The starting design is a nanobody set against a largely helical face of its target, the putative type IV secretion system lipoprotein VirB7 from an unclassified Bacteroidota bacterium. All structures and binding outcomes here are computed, not measured.

Target: MNRITFLAFAIFALTSCQSDSAKEIPAGVISRDSMVKIMADVHIAEARIQISDIRNSNPALKNTYIQEVLRRAGTDTARFNFSFKYYSGNPERFASMYEEVIIEISKKQAKQ

Starting nanobody: EVQLVESGGGLVQAGGSLRLSCVASGITFRSLAMAWYRQPPGNERDWVATITPYLTAYADSVKGRFTVSRDNAKNTLYLQMNSLEPEDTATYYCWDFQRKIWGQGTLVTVSS

Folding the sequences together gives this model.
């Protein structure tokens, strides 16, 4: 084997690693791993609203609170809803994602 | 055993309304992610709406006309369908994301 053959193999390996992840997600869709974490944060925030002393809370105030949770996560309502629609379209894939969301909720609440 | 049973389907004229129900036996809805799907005649099953304890999402084709809701005390998932169109003709199924089970379906026929 000559030295040129080994260099060619190294170059091909690097190129292959970068392209596969970028092609699986449509433009504007939140990545699967980020979506799991964001959904967990939204669920926790909604649960806290329900058990707070603001039991007669204004629905508009609740929406503002959730918008702030999404903003802190680096997204917004429109992008989150678009991504939720995308992932919900496959029942088995979303079921697997939601199992991870439940686990993520449990992790976050156990460390508080 | 755990079962999901849909009801409320039938024949309705375009522009009309129907409310579908999905009753769960042997499970508790409170912490579940549930969804409605529909299968038009001769086609694949399409996503309609998803509900989790805190989130809802809709397919673009039904947004503004359909509303998903739940009554945890009755273990019942609802789909309110307004302004029905012939293209809404399908068998409607409920889906439990955690147990990965389907209901038996309820047929909705919208005549022009």

Numbering runs sequentially along each chain, not by an antibody scheme. The nanobody's CDR2 lies over target His43, Phe80 and Phe84, while CDR3 rests on Pro91, Phe94 and Ala95. Its framework joins in, with Trp47 against target Lys85 and Gly89, and Asp60 salt-bridged to Lys85.

The first design puts arginine in place of the binder's Lys100, which touches target Ala95 and forms a salt bridge with Glu99. Of the two, the variant is predicted to be the far better binder, and it becomes the best design so far. Arginine keeps those contacts and hydrogen-bonds to target Ser96. Its broader charged group may help, though framework and CDR2 contacts also rearrange.

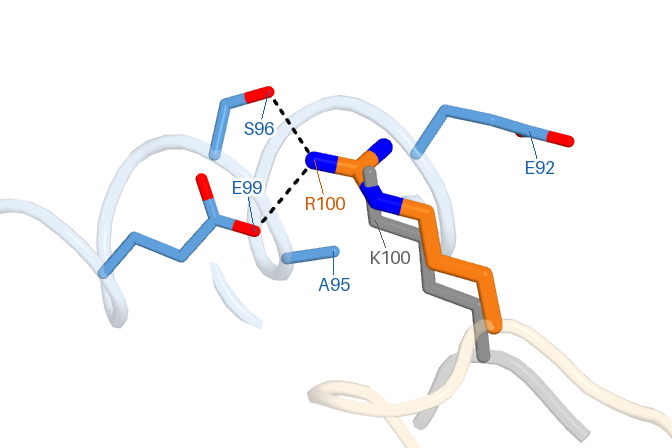
Arginine in place of Lys100 near target Ala95, Ser96 and Glu99, with the old side chain gray, the new one orange and target residues blue. In every panel, a dashed line is a polar contact in that particular model; the text goes by what most predictions agree on, which may be fewer bonds.

Next come valine in place of Thr52, which lies against target Phe84, Phe94 and Tyr98, and asparagine in place of Phe97, which covers Pro91, Phe94 and Ala95. When these are introduced, predicted binding improves, and both are carried forward. Valine keeps threonine's aromatic neighbors, while asparagine gives up Pro91 and hydrogen-bonds to the Ala95 backbone. Either the greasier contact or the new bond could be responsible.

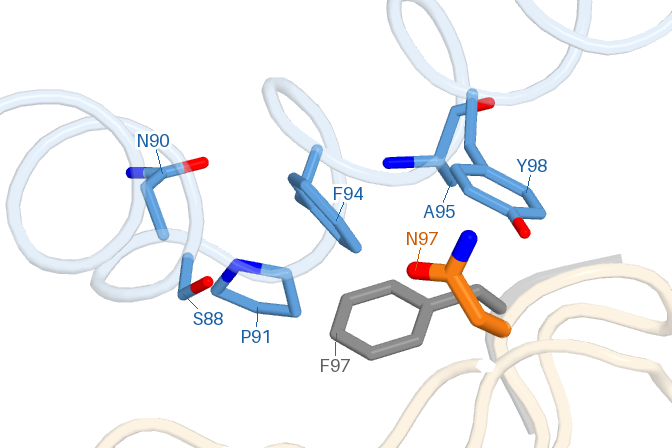
Asparagine in place of Phe97, beside target Pro91, Phe94 and Ala95.

Phenylalanine then goes in place of Val52, among those same aromatics, with tyrosine in place of Trp95, which rests on target Pro91. My guess, from the prediction, is that this greatly weakens binding. No reliable arrangement of the complex emerges, so crowding at 52 is only a suspicion.

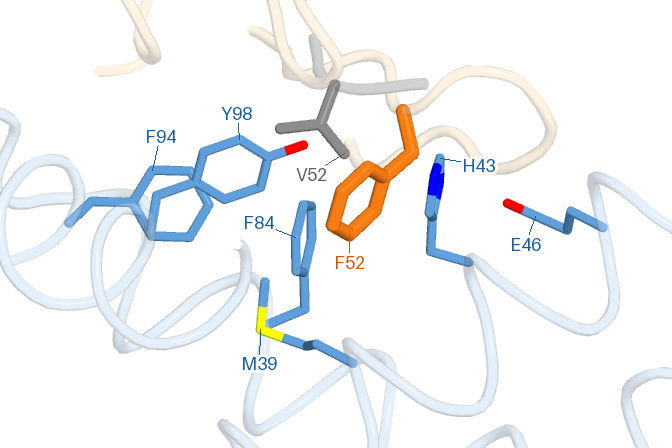
Phenylalanine in place of Val52, near target Phe84, Phe94 and Tyr98.

The next changes are phenylalanine in place of Leu32, which leans on target Tyr98, and alanine in place of Gln98, which grazes target Ile102. The modelled hold is neither tighter nor looser, and neither change is kept. The ring only brushes Tyr98 and Ile102, and alanine makes no lasting contact, suggesting little at stake here.

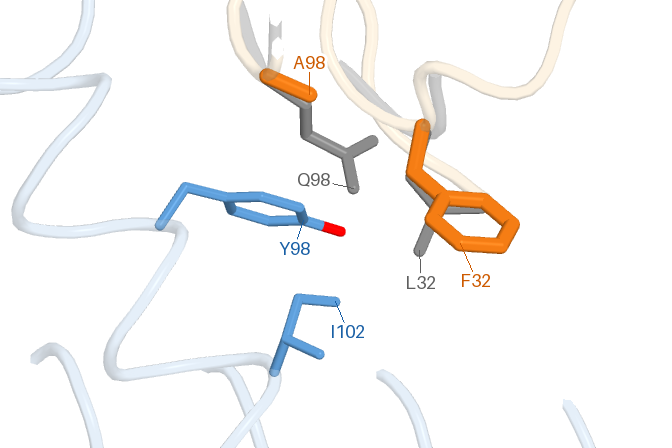
Phenylalanine in place of Leu32 and alanine in place of Gln98, with target Tyr98 and Ile102.

Valine goes in place of both Thr50, which touches target Ser88 and Phe94, and Tyr58, which skims Lys85. In their presence, predicted binding appears diminished, and they are dropped. Val50 adds Phe84 and Val58 still skims Lys85, so the contacts do not explain the loss.

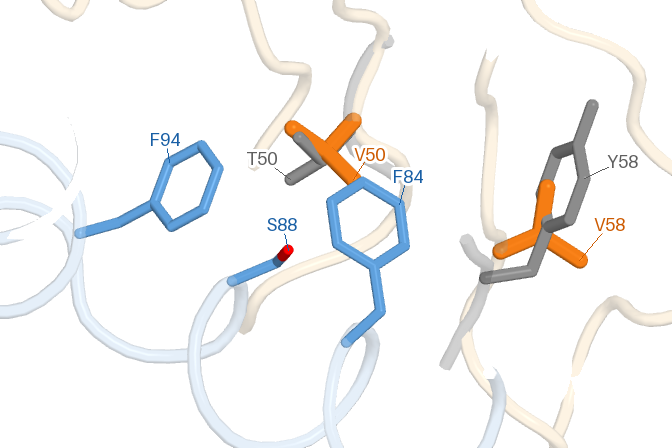
Valines in place of Thr50 and Tyr58, with target Phe84, Ser88 and Phe94.

Now phenylalanine goes in place of Tyr54, which lies against target Glu46, and valine in place of Ala57, which touches Phe84 and Lys85. Between this variant and the best design so far, the variant is the better predicted binder and takes over. Phe54 settles among target Val42, His43, Phe80 and Phe84, and Val57 keeps alanine's partners. Losing the hydroxyl may let the ring enter this mostly nonpolar patch, though the larger side chain at 57 could also contribute.

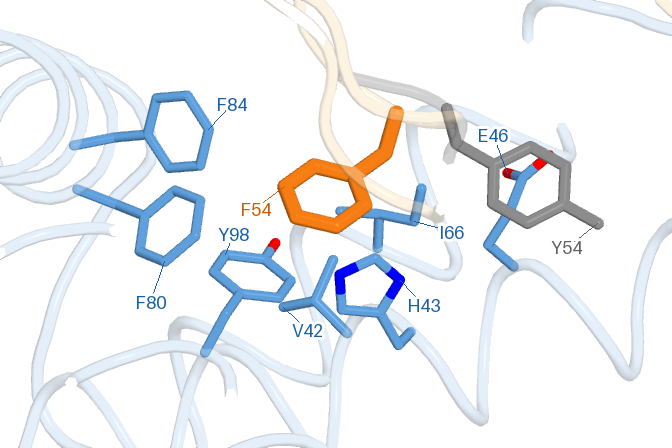
Phenylalanine in place of Tyr54, with target Val42, His43, Glu46, Phe80 and Phe84.

The following design has asparagine in place of Pro53, which contacts target His43 and Glu46, and tryptophan in place of Asn97, now hydrogen-bonded to the backbone of Phe94 and Ala95. With these introduced, predicted binding is severely weakened. The complex cannot be placed with confidence, and either a loosened CDR2 or the bulk at 97 might be why.

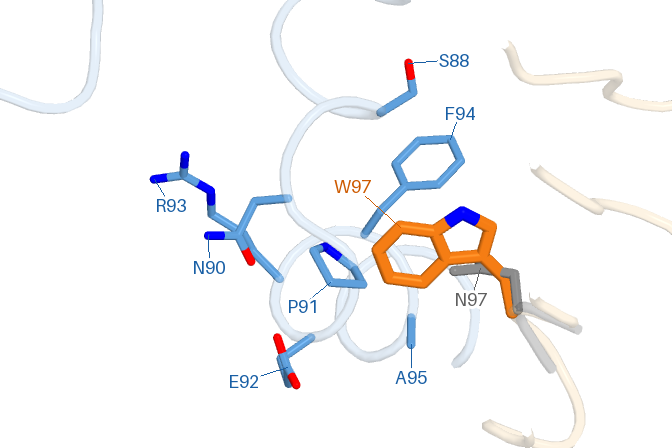
Tryptophan in place of Asn97, laid onto the earlier design's pose, near target Pro91, Phe94 and Ala95.

Leucine alone goes in place of Asn97, the residue bonded to that target backbone. I expect from the model that it weakens binding greatly. Leucine touches Ala95 and Tyr98, and the nanobody shifts, losing contacts in CDR1 and CDR2. Since leucine is similar in size but has no amide, the hydrogen bonding probably anchors this pose.

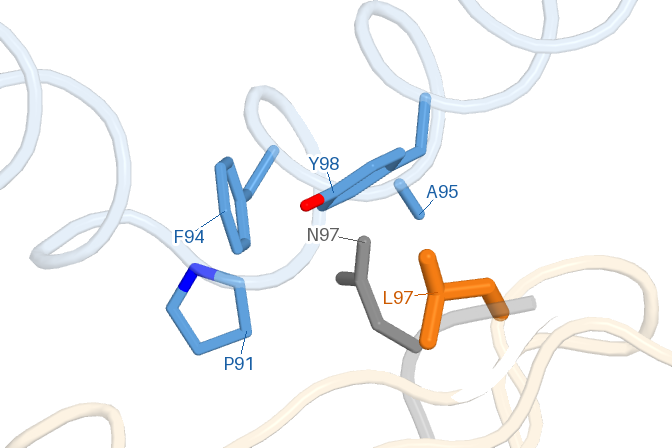
Leucine in place of Asn97, with target Phe94, Ala95 and Tyr98.

Lysine returns in place of Arg100, which touches target Ala95 and pairs with Glu99. The computed grip is about the same, and arginine stays. Lysine makes the same contacts, so arginine's earlier advantage seems to depend on the surrounding design.

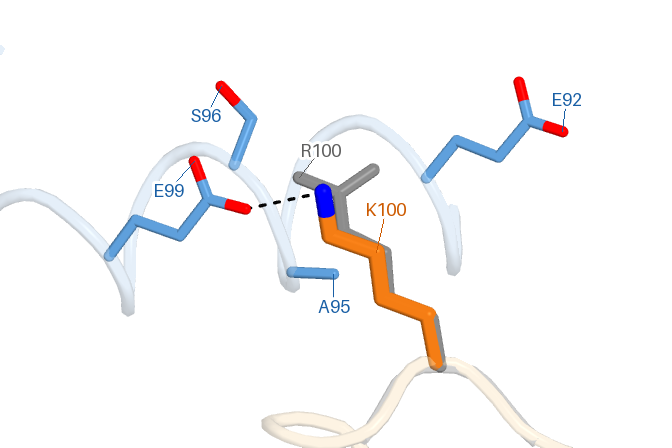
Lysine in place of Arg100, with target Ala95 and Glu99.

Tyrosine goes in place of Val57, which sits against target Phe84 and Lys85, and methionine in place of the backbone-bonded Asn97. With both present, predicted binding appears much diminished. There is no trustworthy pose to inspect, though losing the amide could be enough, as the leucine design suggests.

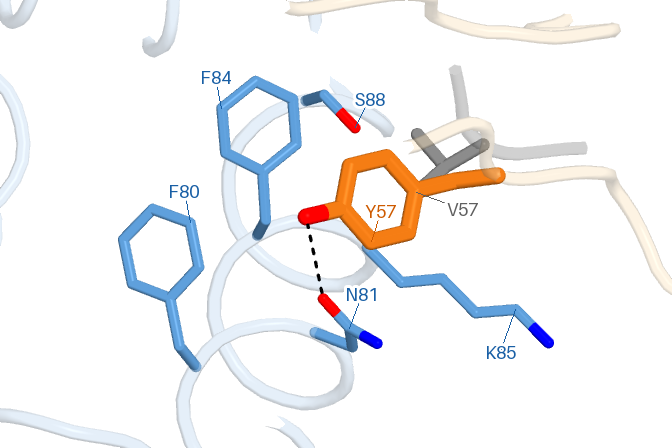
Tyrosine in place of Val57, near target Phe84 and Lys85.

Histidine in place of Asn97 comes with isoleucine in place of Arg100, changing the residues that hold the target's Phe94–Ala95 backbone and Glu99. Of the two designs, the best so far is predicted to bind far better. Histidine contacts only target Tyr98, and isoleucine finds no stable partner. Both polar attachments are gone, and their shares of the loss cannot be separated.

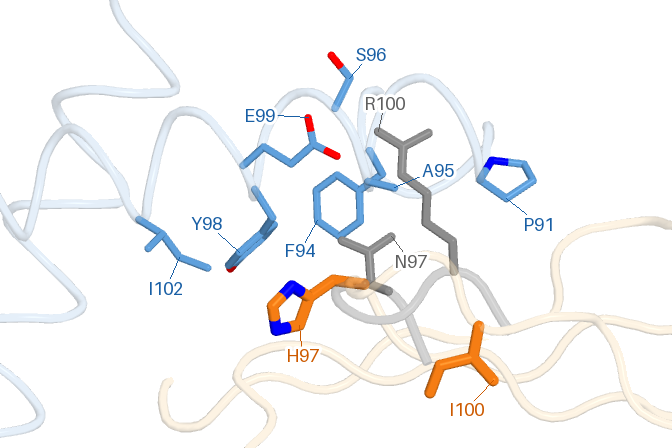
Histidine in place of Asn97 and isoleucine in place of Arg100, with target Phe94, Ala95, Tyr98 and Glu99.

Asparagine alone goes in place of Arg100, the partner of target Ala95 and Glu99. When it is introduced, modelled binding is greatly weakened. Asn100 makes no persistent contact, and the binder's Asn97 trades its packing on Phe94 and Ala95 for Tyr98. A short, neutral side chain apparently cannot stand in for the salt bridge.

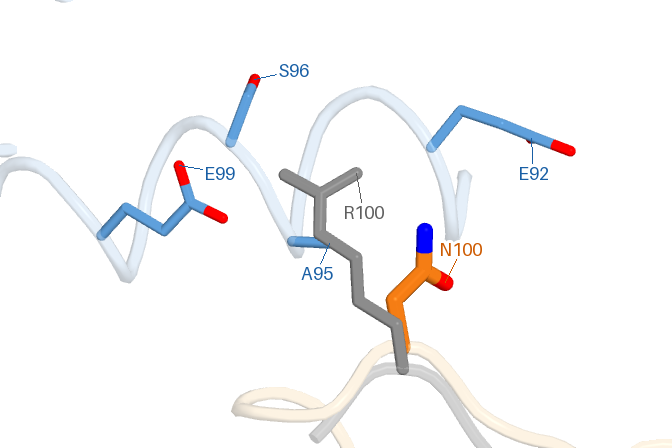
Asparagine in place of Arg100, with target Ala95 and Glu99.

Arginine goes in place of Trp95, the ring on target Pro91. My reading of the prediction is that it weakens binding, so tryptophan stays. Arginine keeps Pro91 and gains a salt bridge with Glu92, but the binder's Asn97 loses its hydrogen bonds to the target backbone. The new charge pair seems poor compensation for disturbing CDR3.

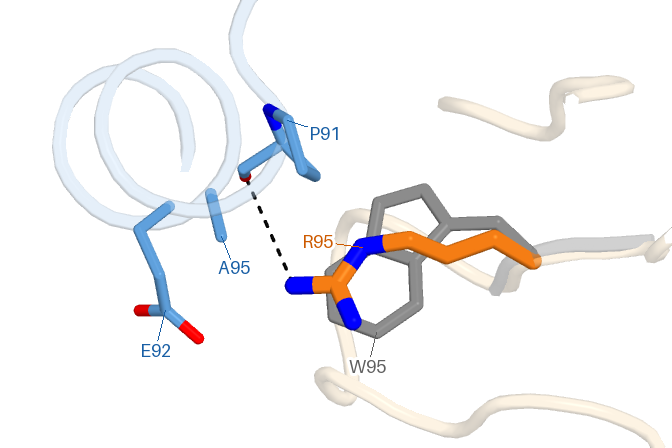
Arginine in place of Trp95, with target Pro91 and Glu92.

Next are tyrosine in place of Thr50, which touches target Phe84 and Ser88, and phenylalanine in place of Tyr58, whose backbone hydrogen-bonds to Lys85. The predicted hold is far looser. No convincing complex forms; a ring may not fit at 50, but neither change is tested alone.

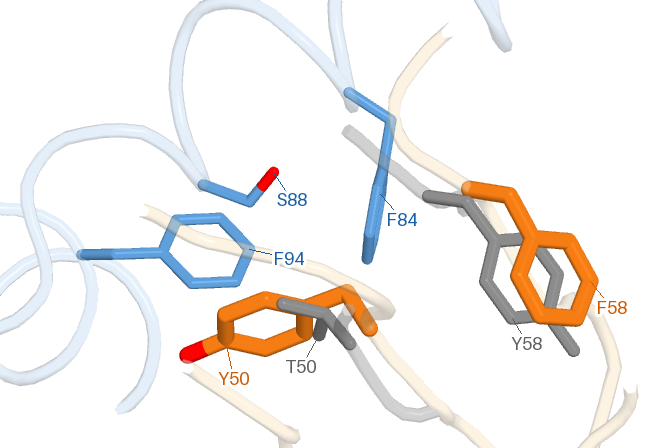
Tyrosine in place of Thr50 and phenylalanine in place of Tyr58, with target Phe84, Ser88 and Phe94.

Tyrosine goes in place of Arg100, again the contact with target Ala95 and Glu99. In its presence, computed binding appears sharply diminished. Yet tyrosine touches both residues and hydrogen-bonds to Glu99 and the Ser96 backbone. Together with the lysine and asparagine results, this suggests that positive charge matters more than simply reaching the target.

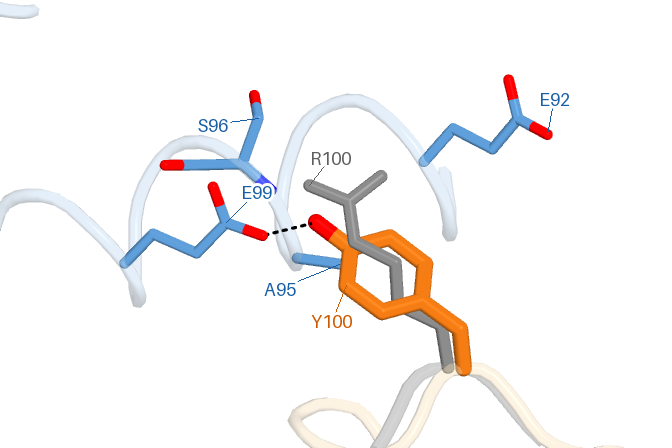
Tyrosine in place of Arg100, with target Ala95, Ser96 and Glu99.

Glutamine goes in place of Thr50, against target Phe84 and Ser88, and asparagine in place of Gln98, at the edge of Ile102. Of the two designs, the best so far is by a wide margin the better predicted binder. The variant has no dependable pose. I suspect the more closely packed position 50, but the pairing leaves that unproven.

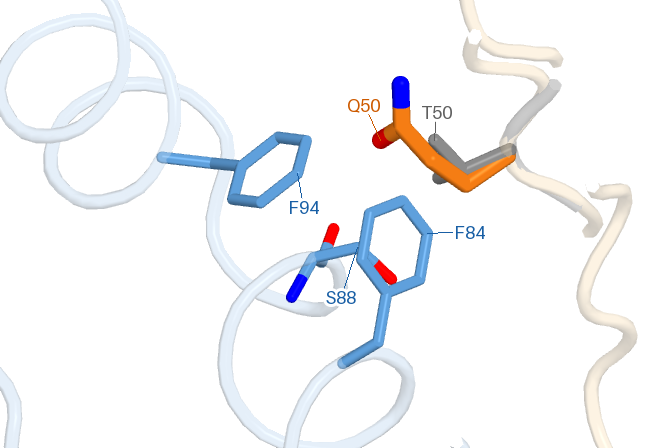
Glutamine in place of Thr50, laid onto the earlier design's pose, near target Phe84, Ser88 and Phe94.

The best design overall carries Val52, Phe54, Val57, Asn97 and Arg100. It is predicted to bind far better than the start, with a confidently modelled interface.

Final nanobody: EVQLVESGGGLVQAGGSLRLSCVASGITFRSLAMAWYRQPPGNERDWVATIVPFLTVYADSVKGRFTVSRDNAKNTLYLQMNSLEPEDTATYYCWDNQRRIWGQGTLVTVSS

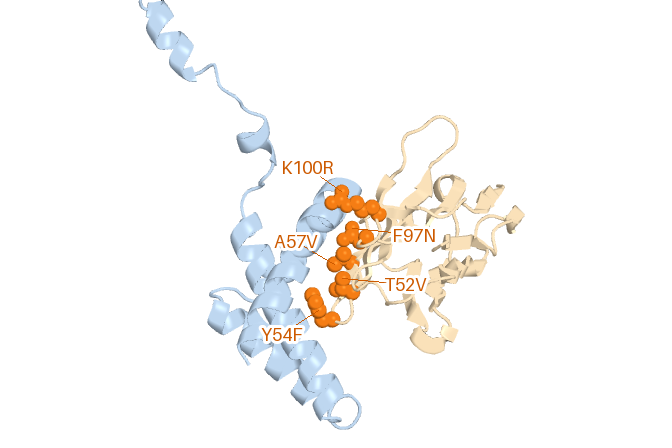
The final complex, with the target pale blue, the binder pale orange and side chains that differ from the start as orange spheres.

For this target, the predictions favor nonpolar CDR2 packing alongside specific polar contacts from CDR3. Phenylalanine at binder position 54 covers target Val42, His43, Phe80 and Phe84, with valines at 52 and 57 also against Phe84, though none of these changes is tested alone. Position 97 favors asparagine, bonded to the backbone of target Phe94 and Ala95, and position 100 favors arginine or lysine facing Glu99. Trp95 is best kept on target Pro91, and the framework's Trp47 and Asp60 still meet Lys85 in the final design.

The predictions argue against a neutral residue at 100, losing the amide at 97, and trading Trp95 for arginine. Less certainly, since the changes came in pairs, they also disfavor replacing Thr50 or Pro53 and putting aromatic rings at 52 or 57.